Biochemist: The surface this nanobody covers is a mostly helical patch of a DUF2492 domain-containing protein from Gammaproteobacteria, with nonpolar side chains among polar ones.

The target sequence is: MQTTESRHGHDVLNLIADASTPFTIKTLHAYVEQHWGTNVHFHTCKLNDLSLEALITFLLSRNKITLDGDNLHTNRDKICQH

The starting binder is: QGQLVESGGGLVQPGGSLRLSCADAGDNSRINVMAWYRQAPGKERELVARISINGSTYYADFVKGRFTISRDNAKSTLYLQMNSLKPEDTAMYYCARIDPYLNNKTYWGQGTRVTVSA

Structure prediction before any mutation:
Amino acid sequence: MQTTESRHGHDVLNLIADASTPFTIKTLHAYVEQHWGTNVHFHTCKLNDLSLEALITFLLSRNKITLDGDNLHTNRDKICQH
Amino acid sequence: QGQLVESGGGLVQPGGSLRLSCADAGDNSRINVMAWYRQAPGKERELVARISINGSTYYADFVKGRFTISRDNAKSTLYLQMNSLKPEDTAMYYCARIDPYLNNKTYWGQGTRVTVSA
């Protein structure tokens, strides 16, 4: 059964941080679609109803994730900074 | 917010080619959804091509096969390669940056003029 539940954006931060092989934006999309569904949406402390694309763009804009070349990394200093 | 500055427009004969560029003076470390739109005189502005943050592209039906959208994130520059131009392609071409987390708020450039005539 496909759920319309909203996942916290921390799930994506932790996914990126815990990956043994760094995600790119493309591989992150593929993983999330496969494991959490094609219609999964996200929330943060400040925003609701974010698609994965909107979440990634937000996290980049706030330096909660960064790109090194094509590889995503979680900025551990910024996790849960209220 | 950075400013979007288009260039590369001009007068070209039917069947010719042009390459449009759009410089984003904003934060070069960010990946944004980017698009090209066009507006011919007396018509509504219409989507030409879009490139998503994951690199997926979309083209309007009238453009498929003739134009290619691309970008260079290191230079914060969006491109539109336009081949096999037709008089019907005559329009102002606009670069757009779209912020999905701001309810698809769209930031427009000032446009570059493309004229296709014999």

How should I read the comparisons?

Structural biologist: Every structure and outcome is computed, and none of these binders has been made or assayed. Numbering runs sequentially along each chain, without an antibody scheme. Each round alters the parent sequence, meaning the best binder so far, and is judged against it.

Biochemist: What does V33P/N54F do, in CDR1 and CDR2?

Structural biologist: Predicted affinity rises sharply, and both swaps enter the parent sequence. Asn54 rested against only the target's His29, whereas Phe54 also reaches Ile25, Leu52, Glu53 and Ile56, a largely nonpolar group well suited to an aromatic ring. Pro33 settles against target Glu53, which valine only grazed. Meanwhile, the binder's Ile53, Pro100 and Tyr101 lose target His29, Glu53 and Leu47, respectively. This round cannot divide the credit between the swaps.

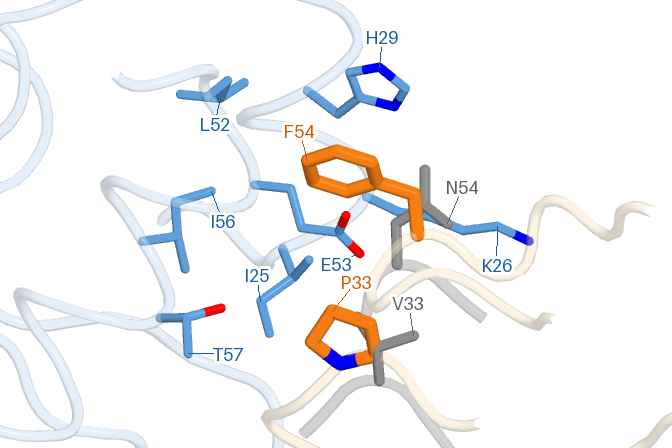
V33P/N54F is shown near target Ile25, His29, Glu53 and Ile56, with old side chains gray, new ones orange and target residues blue. Throughout, dashed lines are the polar contacts of just the one model drawn; some don't hold up in repeat predictions, and the text doesn't count them.

Biochemist: How does F54M compare?

Structural biologist: It ranks lower. Methionine keeps target Ile25 and His29 but gives up Leu52, Glu53 and Ile56, suggesting that a slim, flexible chain cannot cover what the ring does. CDR1 contacts shift too: binder Arg30 gains target Ser61, and binder Ile31 trades target Leu60 for Leu67.

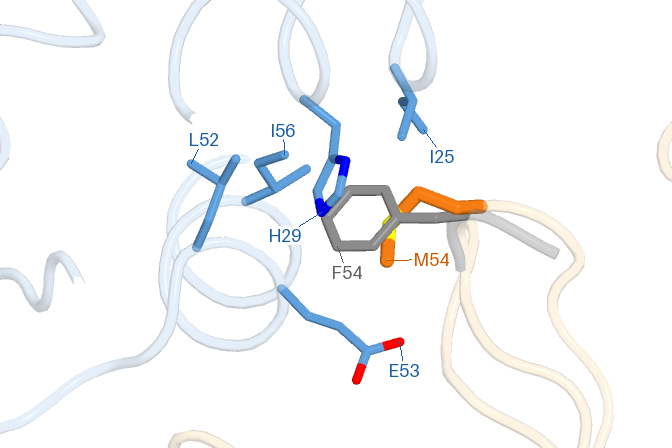
F54M is shown with target Ile25, His29, Leu52, Glu53 and Ile56.

Biochemist: And I53K, next door in CDR2?

Structural biologist: The calculation strongly disfavors it. Ile53 lies against the target's Ile25, Glu53 and Ile56, with a backbone hydrogen bond to Glu53. The lysine variant has no reliable placement, plausibly because burying a charge beside those isoleucines is costly.

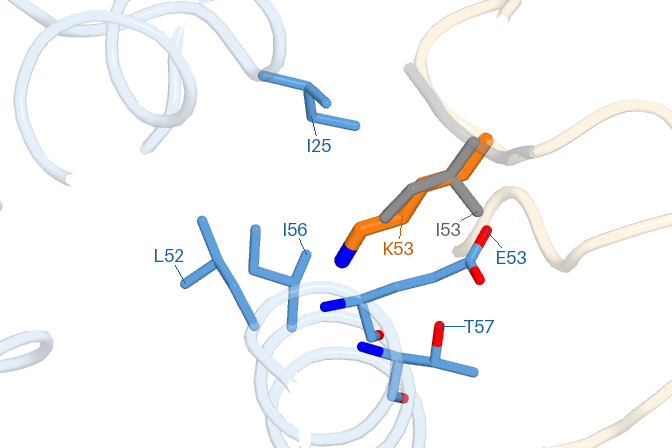
I53K is overlaid on the parent's pose beside target Ile25, Glu53 and Ile56.

Biochemist: What about S52K in the same loop?

Structural biologist: It underperforms badly in silico. Ser52 only brushes target Glu53, while lysine presses against it without forming a salt bridge. Binder Tyr101 also regains target Leu47, so the contacts don't explain the drop. Crowding is one possibility.

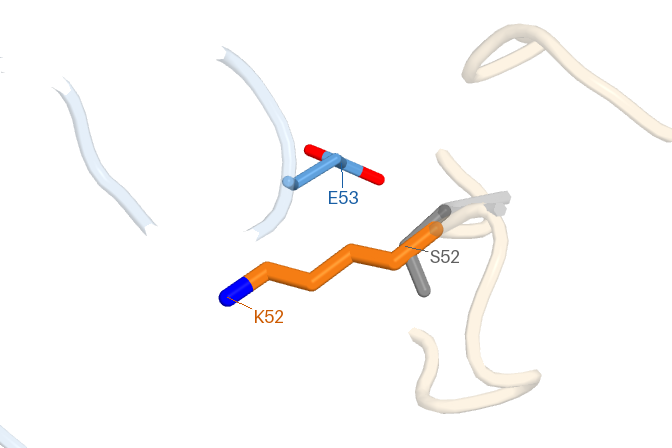
S52K is shown beside target Glu53.

Biochemist: How does F54H/Y101I fare, spanning CDR2 and CDR3?

Structural biologist: It ranks far lower, and its position on the target is uncertain. Histidine puts a smaller, more polar ring where Phe54 covered nonpolar surface. Isoleucine removes a ring lying along target Thr57, Phe58 and Ser61, and with it the hydrogen bond to Ser61. Either swap could contribute.

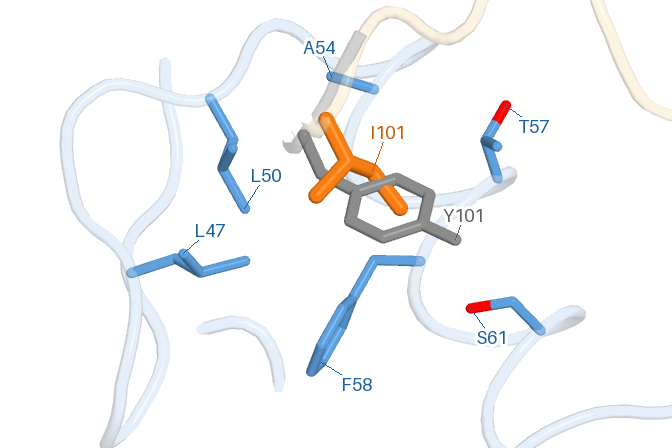
The Y101I swap is shown with target Leu47, Thr57, Phe58 and Ser61.

Biochemist: What happens with P33K in CDR1?

Structural biologist: Predicted affinity falls steeply. Pro33 sits against target Glu53, but the lysine variant finds no dependable binding arrangement. Opposite charges can attract, yet this spot may lack room for so long a side chain.

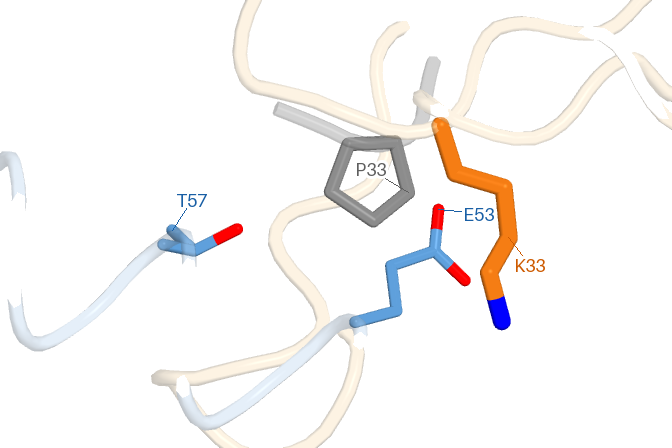
P33K appears near target Glu53 and Thr57.

Biochemist: And R30N/Y58N, in CDR1 and CDR2?

Structural biologist: That pair outperforms the parent sequence in silico and is carried forward. Arg30 skimmed target Leu67 and Gly69, whereas the shorter Asn30 rests on target Leu60, which binder Ile31 releases. Binder Tyr101 picks up target Leu47. Binder position 58 has no lasting contact before or after, but that doesn't prove the gain belongs to Asn30.

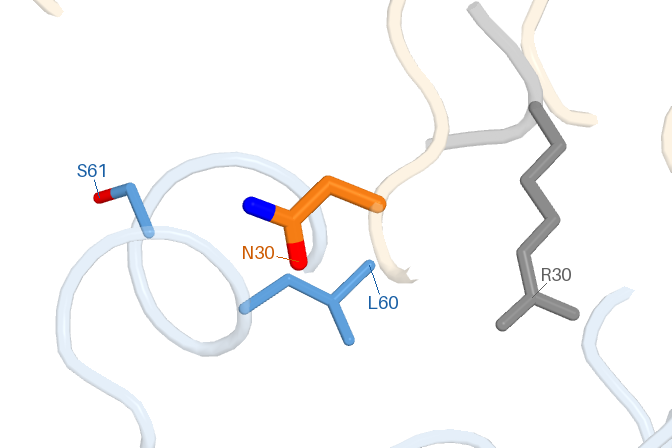
R30N is shown near target Leu60 and Ser61, with the old binder overlaid on the new pose.

Biochemist: What does N28T do in CDR1?

Structural biologist: The ranking hardly moves, so the parent sequence keeps Asn28. Neither small polar side chain engages the target consistently, which fits the result.

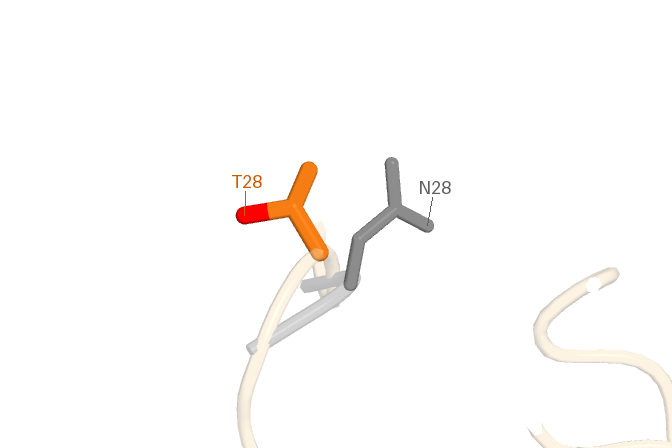
N28T is shown with no target residue close enough to draw.

Biochemist: What about F54L, back in CDR2?

Structural biologist: It is predicted to diminish binding greatly. Phe54 spans target Ile25, His29, Leu52, Glu53 and Ile56, while the leucine variant cannot be placed with confidence. Together with methionine, this suggests that being hydrophobic is insufficient and the broad, flat ring matters.

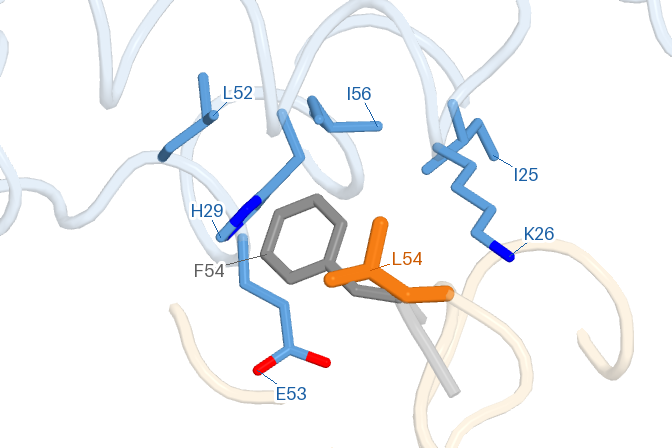
F54L appears among target Ile25, His29, Leu52, Glu53 and Ile56.

Biochemist: How does S52Y/I53H come out?

Structural biologist: Far lower in the ranking, with no trustworthy pose. A bulky ring replaces the small serine at the edge of target Glu53, and a polar ring replaces the isoleucine lying on target Ile25 and Ile56. Crowding and poorer nonpolar packing are both plausible, but can't be separated here.

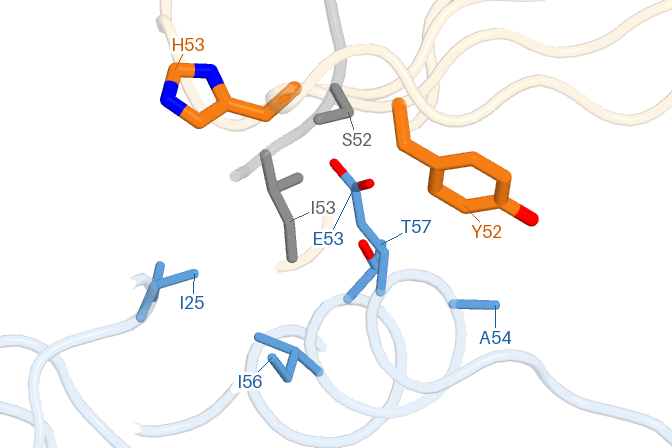
S52Y/I53H is shown with target Ile25, Glu53, Ile56 and Thr57.

Biochemist: And D99I in CDR3?

Structural biologist: It is predicted to boost binding and joins the parent sequence. Neither aspartate nor isoleucine holds a steady contact with the target, although binder Ile53 now also reaches target Thr57. The benefit looks indirect: replacing a charge with a branched nonpolar group may change how the loops settle.

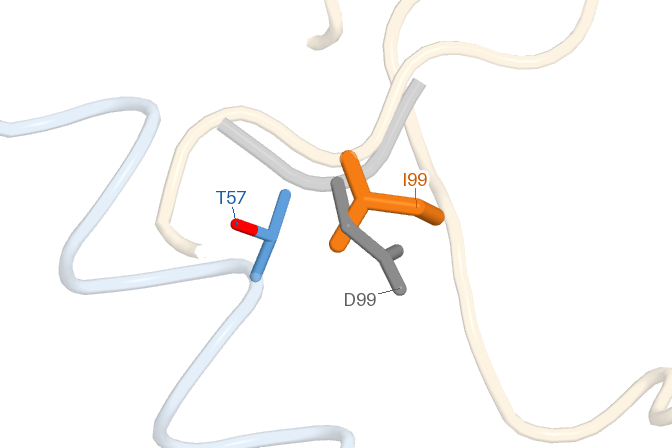
D99I is shown with target Thr57.

Biochemist: What does Y101I do on its own?

Structural biologist: It underperforms in silico. Tyr101 lies against target Leu47, Thr57, Phe58 and Ser61 and hydrogen-bonds to that serine. Isoleucine retains only Phe58 and adds the target's Ala54, so it seems too short to cover the same stretch.

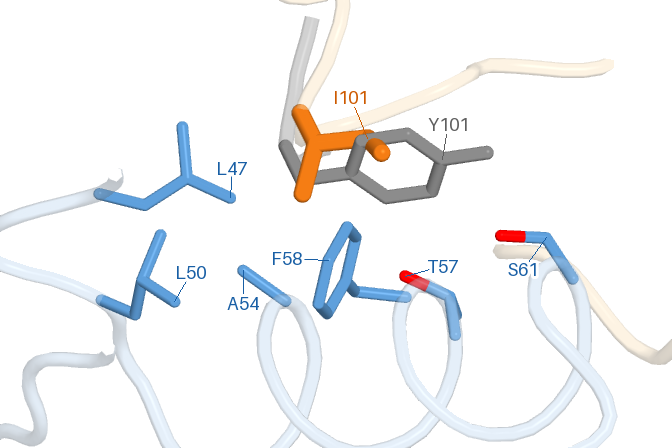
Y101I appears with target Leu47, Ala54, Thr57, Phe58 and Ser61.

Biochemist: And Y101F?

Structural biologist: Predicted affinity is essentially unchanged, and tyrosine stays. Phenylalanine preserves the packing against target Leu47, Thr57, Phe58 and Ser61 while losing the hydrogen bond. I infer that the ring does most of the work and the hydroxyl adds little.

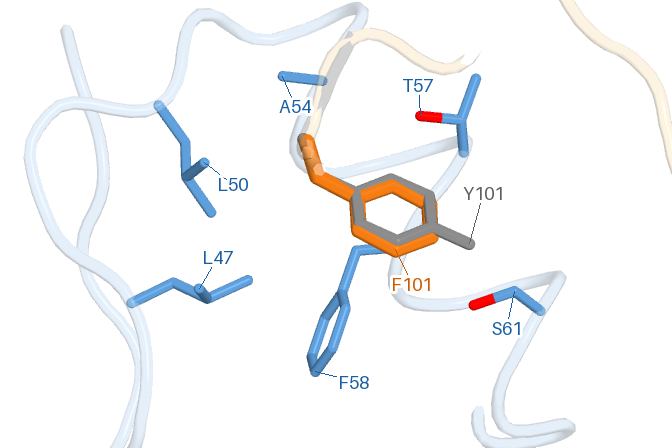
Y101F is shown beside target Leu47, Thr57, Phe58 and Ser61.

Biochemist: How does N32I/Y101R fare, across CDR1 and CDR3?

Structural biologist: It is heavily disfavored by the calculation. Binder position 32 just grazes target Thr57 either way. Of the tyrosine's partners, Arg101 keeps only target Phe58, and binder Pro100 loses target Thr57. A flexible, charged chain probably replaces the ring poorly, though N32I may share the blame.

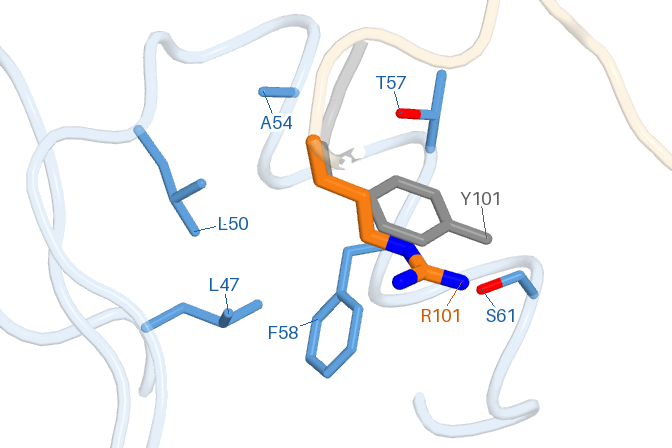
The Y101R swap is shown with target Leu47, Thr57, Phe58 and Ser61.

Biochemist: What about S52R/I53L in CDR2?

Structural biologist: Predicted affinity falls a long way. Leu53 keeps the isoleucine's partners and backbone hydrogen bond. Arg52 forms a salt bridge with target Glu53, which serine only brushed, but the binder's Arg50 loses its own bridge to that glutamate. The new arginine may simply displace a better-placed one, although a cost from leucine's different shape can't be excluded.

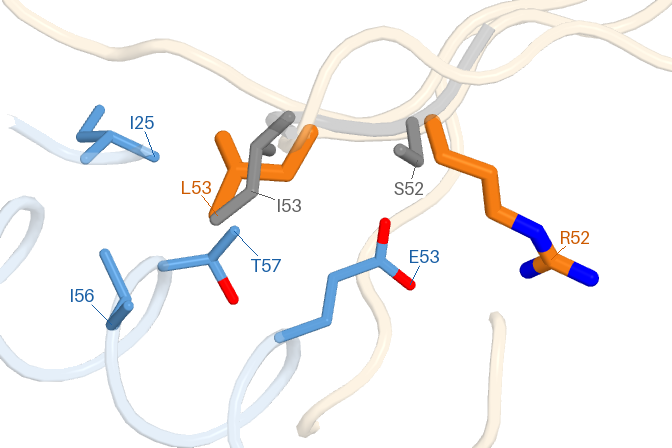
S52R/I53L appears with target Ile25, Glu53, Ile56 and Thr57.

Biochemist: What happens with S29R in CDR1?

Structural biologist: It ranks about level and isn't retained. Serine lightly touches target Leu60, and arginine skims both that residue and target Leu67. Such glancing contacts apparently count for little.

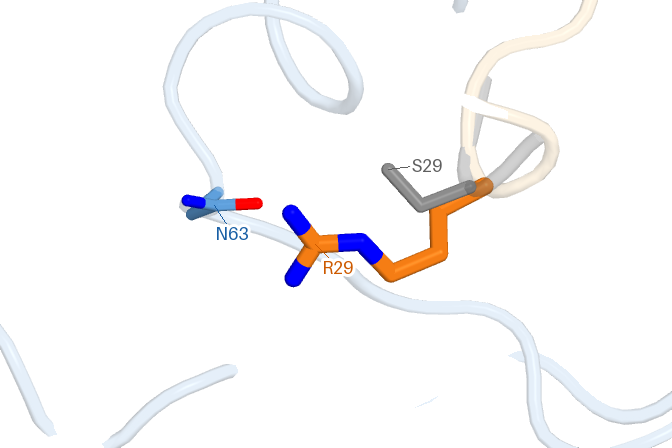
S29R is shown near target Asn63.

Biochemist: And S29M/P33L in that loop?

Structural biologist: The pair ranks lower. Met29 loses the serine's faint contact with target Leu60, while Leu33 rests on target Glu53 as proline did. Binder Ile31 regains target Leu60, and binder Pro100 loses target Thr57. Proline's compact, rigid shape may help position the loops, but this round doesn't isolate it.

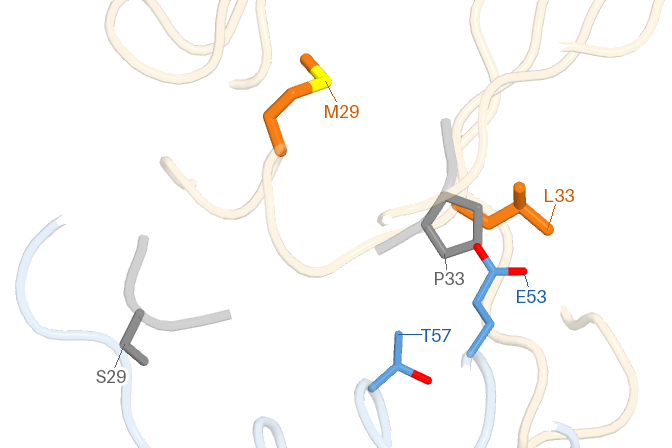
S29M/P33L is shown with target Glu53 and Thr57.

Biochemist: How does P100V compare, in CDR3?

Structural biologist: The calculation has no clear preference, so proline remains. Valine keeps target Ala54 and lets go of Thr57. That contact seems dispensable, which cautions against blaming its loss for the earlier drops.

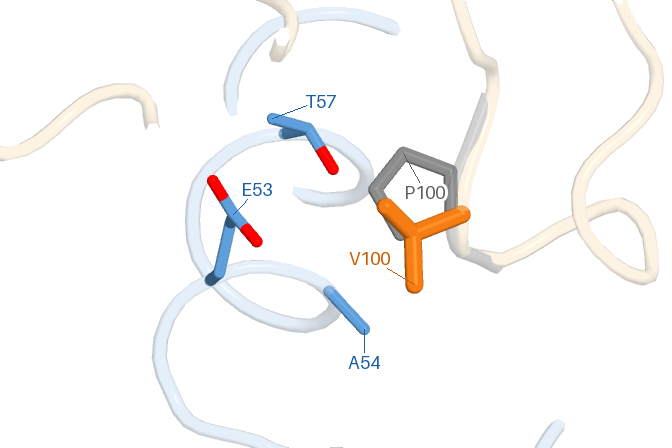
P100V appears beside target Glu53, Ala54 and Thr57.

Biochemist: What does F54E do in CDR2?

Structural biologist: It underperforms by a wide margin in silico, leaving no convincing placement. Glutamate would bring a negative charge to the site the ring occupied, among target Ile25, Leu52 and Ile56 and beside Glu53. Both charge burial and repulsion could work against it.

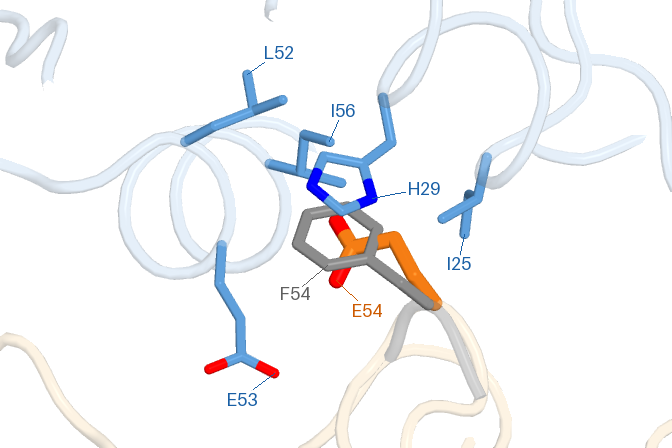
F54E is overlaid on the parent's pose near target Ile25, His29, Leu52, Glu53 and Ile56.

Biochemist: Which design ranks highest overall?

Structural biologist: The one carrying R30N/V33P/N54F/Y58N/D99I. It ranks far above the start, and its interface is confidently predicted.

Its sequence is: QGQLVESGGGLVQPGGSLRLSCADAGDNSNINPMAWYRQAPGKERELVARISIFGSTNYADFVKGRFTISRDNAKSTLYLQMNSLKPEDTAMYYCARIIPYLNNKTYWGQGTRVTVSA

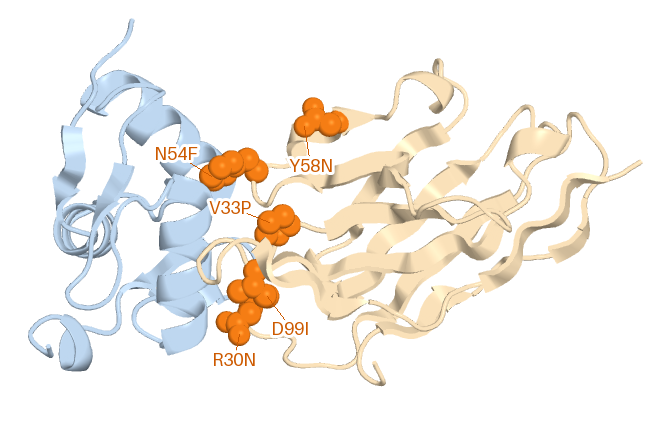
The whole final complex is shown with the target pale blue, the binder pale orange and side chains that differ from the start as orange spheres.

Biochemist: So what does this target want from a binder?

Structural biologist: The predictions favor well-shaped nonpolar contacts from CDR2 and CDR3. The binder's Ile53 and Phe54 cover the patch around target Ile25 and Ile56, and phenylalanine outranks every replacement tried at 54. Binder position 101 prefers an aromatic ring, tyrosine or phenylalanine, against target Leu47, Thr57, Phe58 and Ser61.

Around target Glu53, the favored binder has a compact Pro33, a small Ser52, a salt bridge from Arg50 and a backbone hydrogen bond from Ile53. Isoleucine is preferred to aspartate at binder position 99, and asparagines at 30 and 58 are favored as a pair. Positions 28, 29 and 100 tolerate the single swaps tried.

The calculations argue against lysine at binder positions 33 or 53, bulk at 52, a negative charge at 54, and giving up the ring at 54 or 101. In particular, every variant that adds a positive charge beside target Glu53 is predicted to bind much more weakly.